Q: The target is a bacterial DUF1858 domain-containing protein: MGKVVDFTKTVSELVSENPEIKEVLAEAGFKEIIKPMSLAVMGKVMTIPNEAAIKNIPMDKVFETFEKHGFEVKTETS

The starting minibinder is: NNLTRRERRREIRRLRRTLKRPFRFVKKLFKKLVKEVRAELKKMKSKKKKKKKIKELKELKKEIDGMRNKVIELKRML

How does it sit?

A: Its two helices lie against the target's M37, V41, M42, V45 and I54, a hydrophobic stretch bordered by charged residues. All structures and outcomes here are computed rather than measured.

Q: The first step is L15→M with K70→E. Binder L15 touches target F7, T8, P49, N50 and T75, while K70 lies against target I54. What happens?

A: Binding is predicted to weaken greatly, so the start remains the reference. No reliable pose emerges to show which change is responsible.

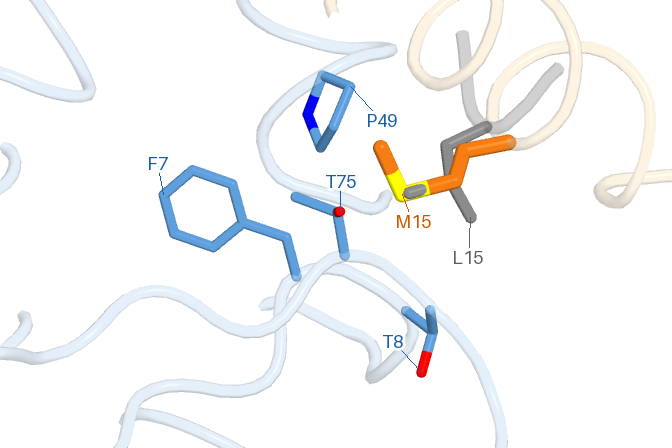
L15→M near target F7, T8, P49 and T75, with the old side chain gray, the new one orange and target residues blue. Each close-up shows one of several predicted models, with close polar atoms joined by dashes; the text goes by what most predictions agree on, which may be fewer bonds.

Q: What about R8→V, K53→V and E63→R? R8 pairs with target E67, K53 touches target M37, and E63 bonds to target S38 and K55.

A: Predicted binding is much weaker, and the binder's placement is uncertain. Removing two salt bridges may contribute.

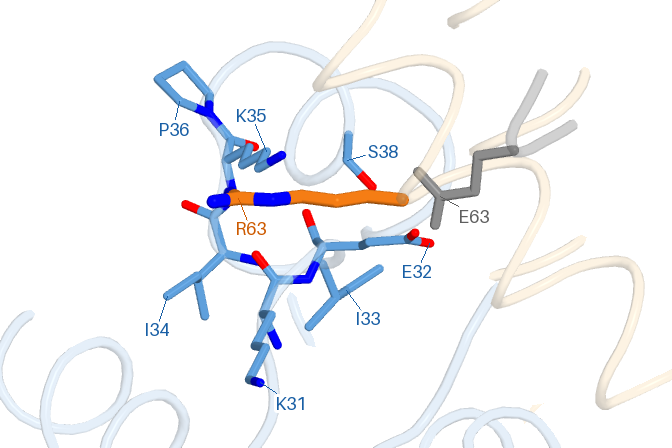
E63→R, overlaid on the earlier pose, near target E32, K35 and S38.

Q: And E63→S, I64→V and M67→F? All three old residues touch target M42. E63 also sits near target E32 and E51, and M67 reaches target I54 and K55.

A: This step is predicted to strengthen binding and becomes the reference. The pose shifts: F67 covers target M42, M46 and I54, binder L19 also reaches that isoleucine, and S63 and V64 only graze the surface. An aromatic ring among methionines and relief of repulsion between acids may both help.

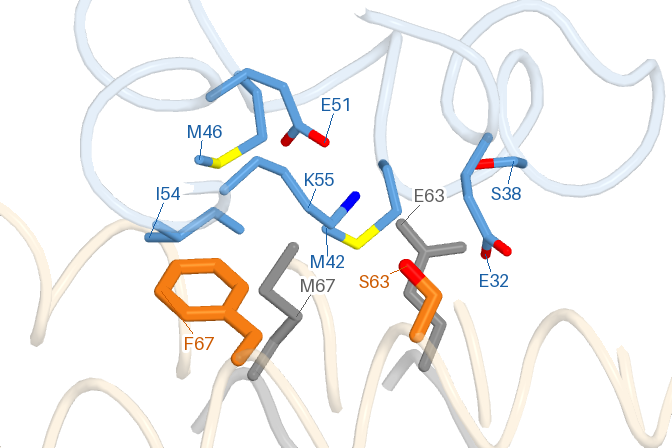
E63→S and M67→F among target E32, M42, M46, E51 and I54.

Q: How do K53→L, L57→P and F67→I fare? K53 and L57 meet target M37, and F67 has the contacts just described.

A: They are predicted to weaken binding sharply, leaving no dependable pose. Proline probably disrupts the second helix, and isoleucine may replace the ring poorly.

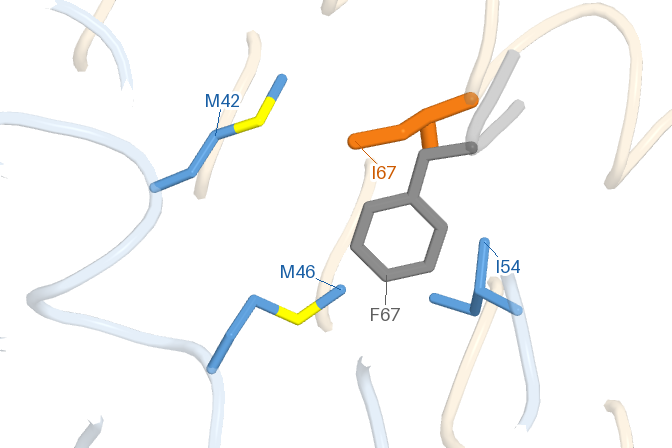
F67→I beside target M42, M46 and I54.

Q: Suppose K53→L comes with S63→Y, where serine just brushes target E32, M42 and K55?

A: Modelled binding weakens. L53 still touches target M37, while Y63 gains packing and a hydrogen bond to target E51. Those gains don't explain the result, though crowding charged groups could carry a cost.

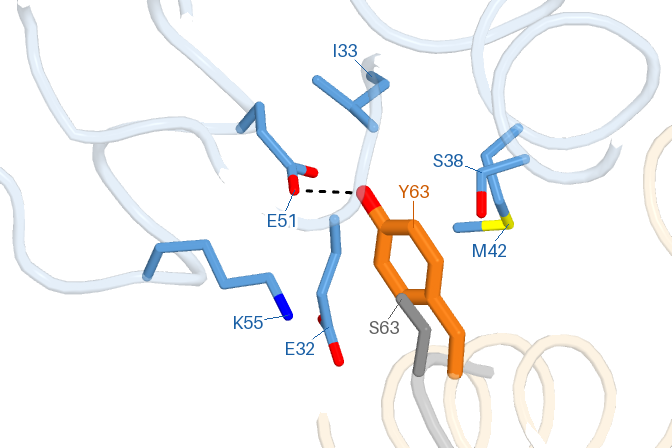
S63→Y with target E32, I33, S38, M42, E51 and K55.

Q: Next come V26→E, L57→F and F67→W. V26 rests on target M42 and V45, L57 on target M37, and F67 on target M42, M46 and I54.

A: A large weakening is predicted, with no trustworthy placement. A charge facing hydrophobic residues, plus two bulkier side chains, plausibly spoils the fit.

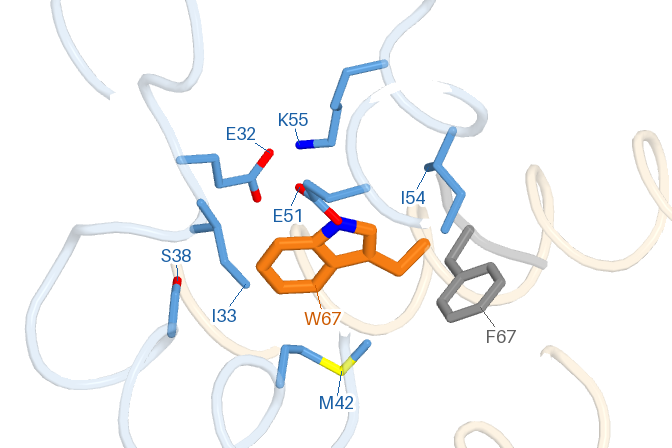
F67→W near target E32, M42, I54 and K55.

Q: What of L19→Q, L29→D and K70→L? On the target, L19 meets N50 and I54, L29 meets V41, and K70 touches I54 and hydrogen-bonds to N56.

A: Together they are predicted to weaken binding greatly. The pose moves, Q19 loses steady contact, and L70 keeps target I54 without the hydrogen bond. D29 stays against target V41, probably a poor neighbor for a charge.

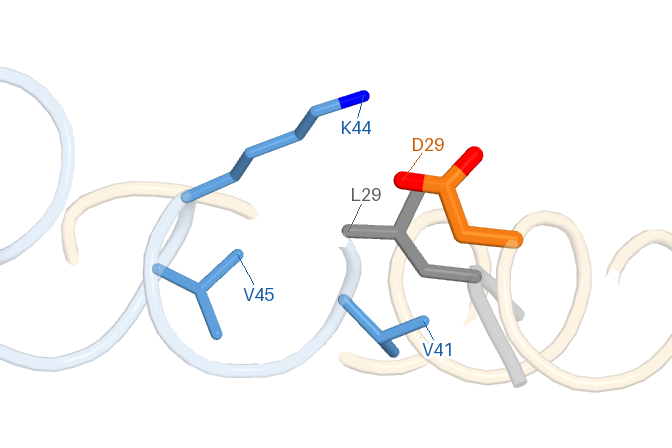
L29→D beside target V41, K44 and V45.

Q: And K27→M, K58→Q and S63→A? Neither lysine has a lasting target contact, and the serine's are light.

A: Binding is expected to weaken. M27 and Q58 make no lasting contact either, while A63 touches target E32. Losing the hydroxyl beside charged residues is a plausible cause, though it isn't isolated.

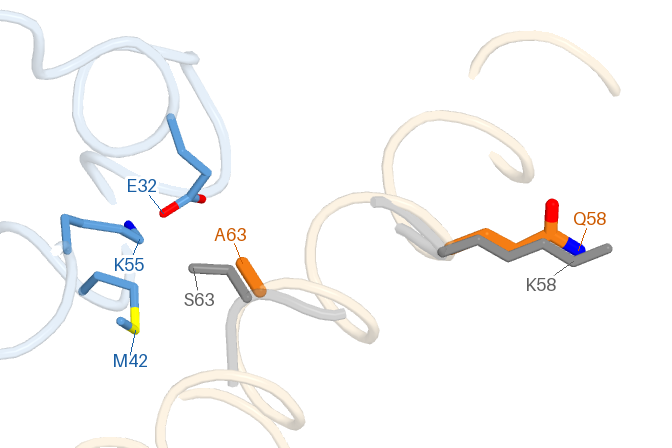
S63→A and K58→Q, with target E32, M42 and K55.

Q: Consider E56→L, E59→D and F67→G. E56 touches target M37, E59 pairs with target K35, and F67 spans its hydrophobic patch.

A: Predicted binding weakens severely, and no pose is reliable. Glycine removes the ring and may loosen the helix, while the shorter aspartate may reach its partner less easily.

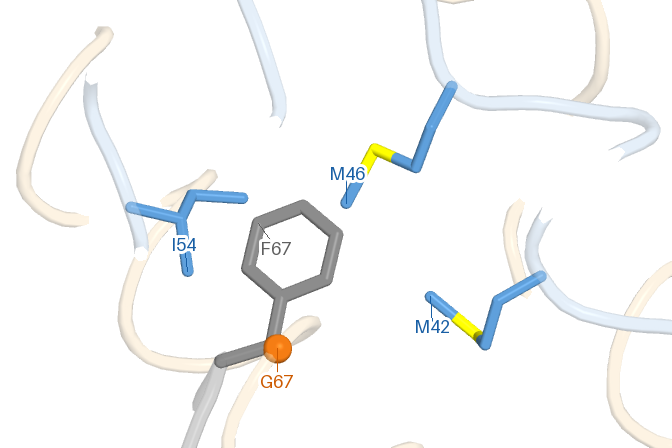
F67→G facing target M42, M46 and I54.

Q: How about S63→F and V64→I, where both old residues skim target M42?

A: The pair is predicted to weaken binding. In a shifted pose, both press on target M42, and F63 also meets target E32, E51 and K55. As with tyrosine, a ring seems ill suited to these charged surroundings.

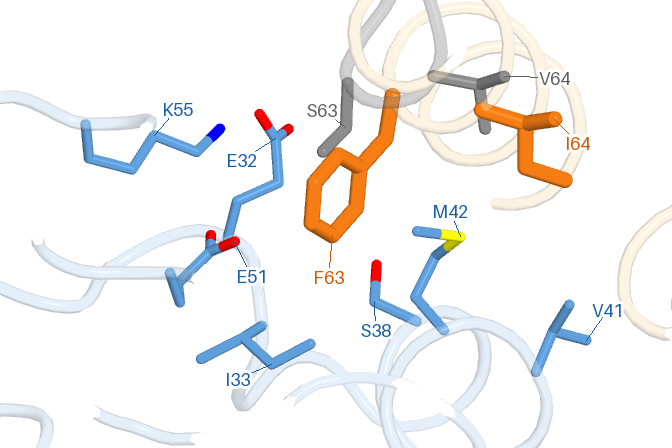
S63→F and V64→I near target E32, M42, E51 and K55.

Q: What follows from L29→V and F67→E? L29 sits on target V41, and F67 on target M42, M46 and I54.

A: Much weaker binding is predicted. The binder shifts, with V29 touching target V41 and K44. Its new glutamate pairs with target K55 but approaches target E32 and E51, so repulsion and lost packing probably outweigh the salt bridge.

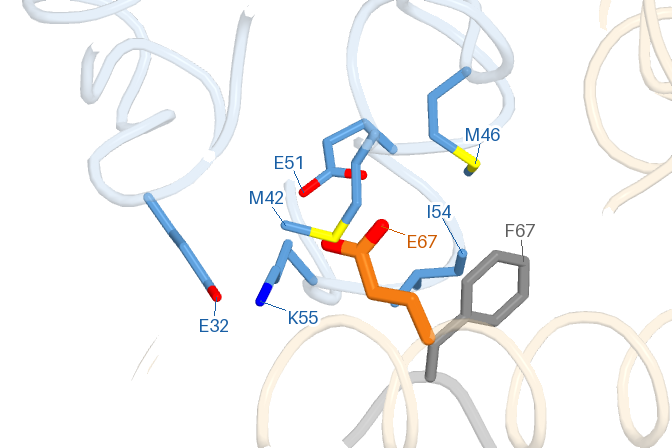
F67→E among target E32, M42, M46, E51, I54 and K55.

Q: And F25→K with R38→K? F25 lies on target V45, while R38 has no regular partner on the target.

A: Predicted binding strengthens, and both changes enter the reference. K25 still lies on target V45, presumably through its hydrocarbon stem, and K38 remains without a partner. The contacts don't explain the gain.

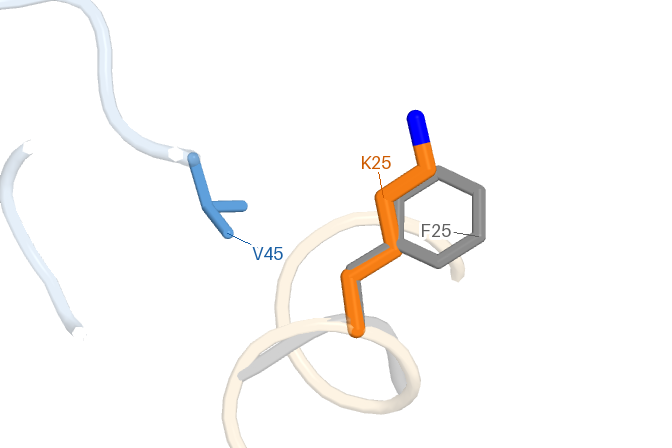
F25→K beside target V45.

Q: Then V26→M and E56→F? V26 contacts target M42 and V45, and E56 contacts target M37.

A: This step is predicted to weaken binding substantially. Those contacts persist and M26 adds target M46, but binder L33 and K53 lose target M37, and L33 also loses target V41. The larger side chains may pry that end away.

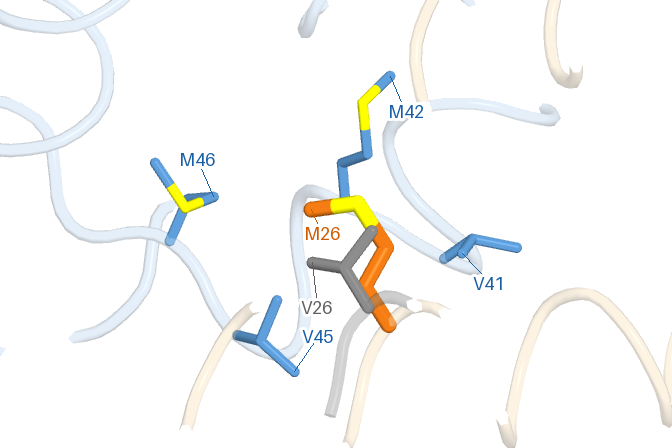
V26→M with target V41, M42, V45 and M46.

Q: What about L33→V and K70→Q? L33 covers target M37 and V41, and K70 meets target I54 and N56.

A: Modelled binding is far weaker. V33 reaches only target V41. Q70 touches target I54 and bonds to its backbone instead of to target N56. Shorter reach at either position could be responsible.

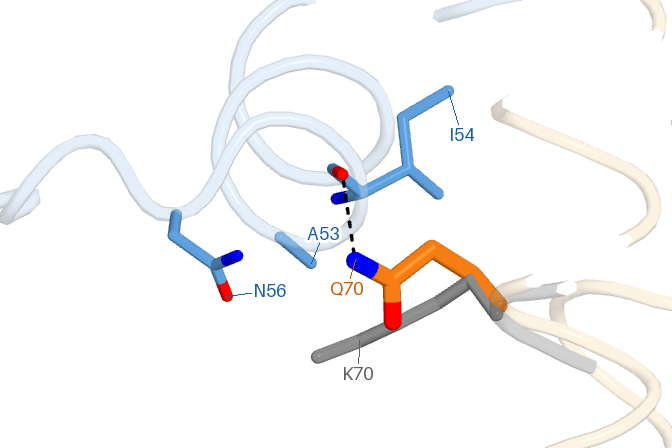
K70→Q near target A53, I54 and N56.

Q: How do P22→N, K27→M and L33→M fare? P22 grazes target V45, M46 and N50, K27 has no steady contact, and L33 covers target M37 and V41.

A: They are predicted to strengthen binding, and all three join the reference. N22 settles against target V45 and M46 and hydrogen-bonds to target N50. M33 keeps leucine's contacts, and M27 gains none. The new bond may help, as may removing a proline from a helix, but no change is isolated.

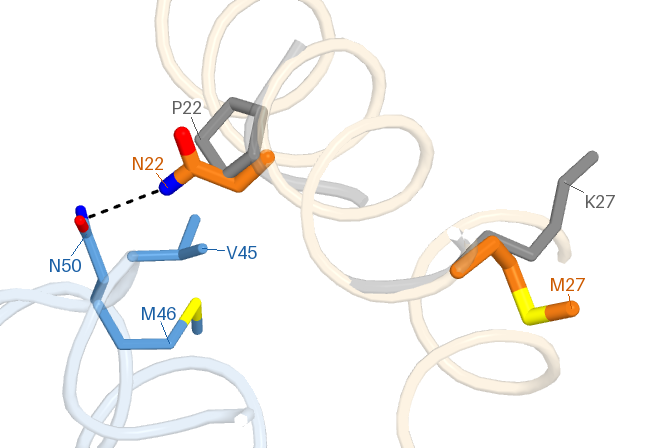
P22→N and K27→M, with target V45, M46 and N50.

Q: And M33→I with K53→M, where both old residues touch target M37?

A: Predicted binding is essentially unchanged, so the reference stays. I33 keeps only target V41, and M53 just brushes target M37. New hydrogen bonds may compensate, from binder E56 to the backbone of target M37 and from binder S63 to target K55.

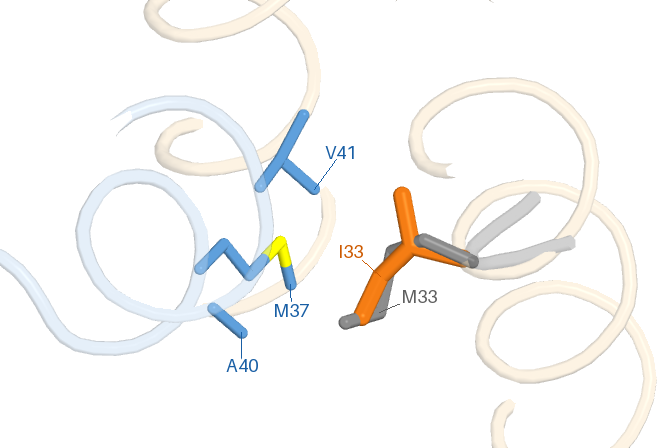
M33→I beside target M37, A40 and V41.

Q: What of E56→R and F67→W? E56 rests on target M37, and F67 on target M42, M46 and I54.

A: Binding is predicted to weaken greatly. Both keep their contacts and W67 adds target V45, yet binder N22 and K70 lose their hydrogen bonds to target N50 and N56. The larger ring may displace its neighbors, though the charge reversal could also matter.

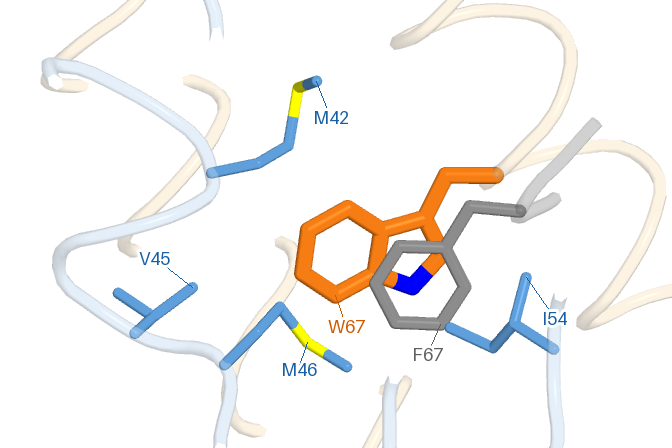
F67→W with target M42, V45, M46 and I54.

Q: Which design comes out best?

A: The one carrying P22→N, F25→K, K27→M, L33→M, R38→K, E63→S, I64→V and M67→F. It is predicted to bind far more strongly than the start, with a confidently modelled interface: NNLTRRERRREIRRLRRTLKRNFRKVMKLFKKMVKEVKAELKKMKSKKKKKKKIKELKELKKSVDGFRNKVIELKRML

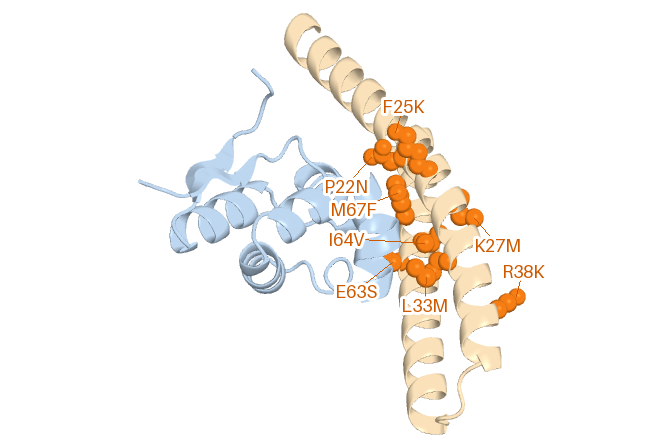
The final complex, with the target pale blue, the binder pale orange and side chains that differ from the start as orange spheres.

Q: So what does this target want from a binder?

A: The predictions favor well-fitted hydrophobic cover: binder V26, L29, M33, L57 and L60 over target M37, V41, M42 and V45, with binder L19 and F67 on target I54 and the ring also reaching target M42 and M46. Around that, they favor polar partners, with binder N22, E59, S63 and K70 meeting target N50, K35, E32 and N56, respectively.

They disfavor acids facing the hydrophobic stretch, proline or glycine in the second helix, rings at binder position 63, and every tested replacement of F67. Since the changes come in groups, these preferences are inferences, but extra contacts alone repeatedly fail to strengthen predicted binding.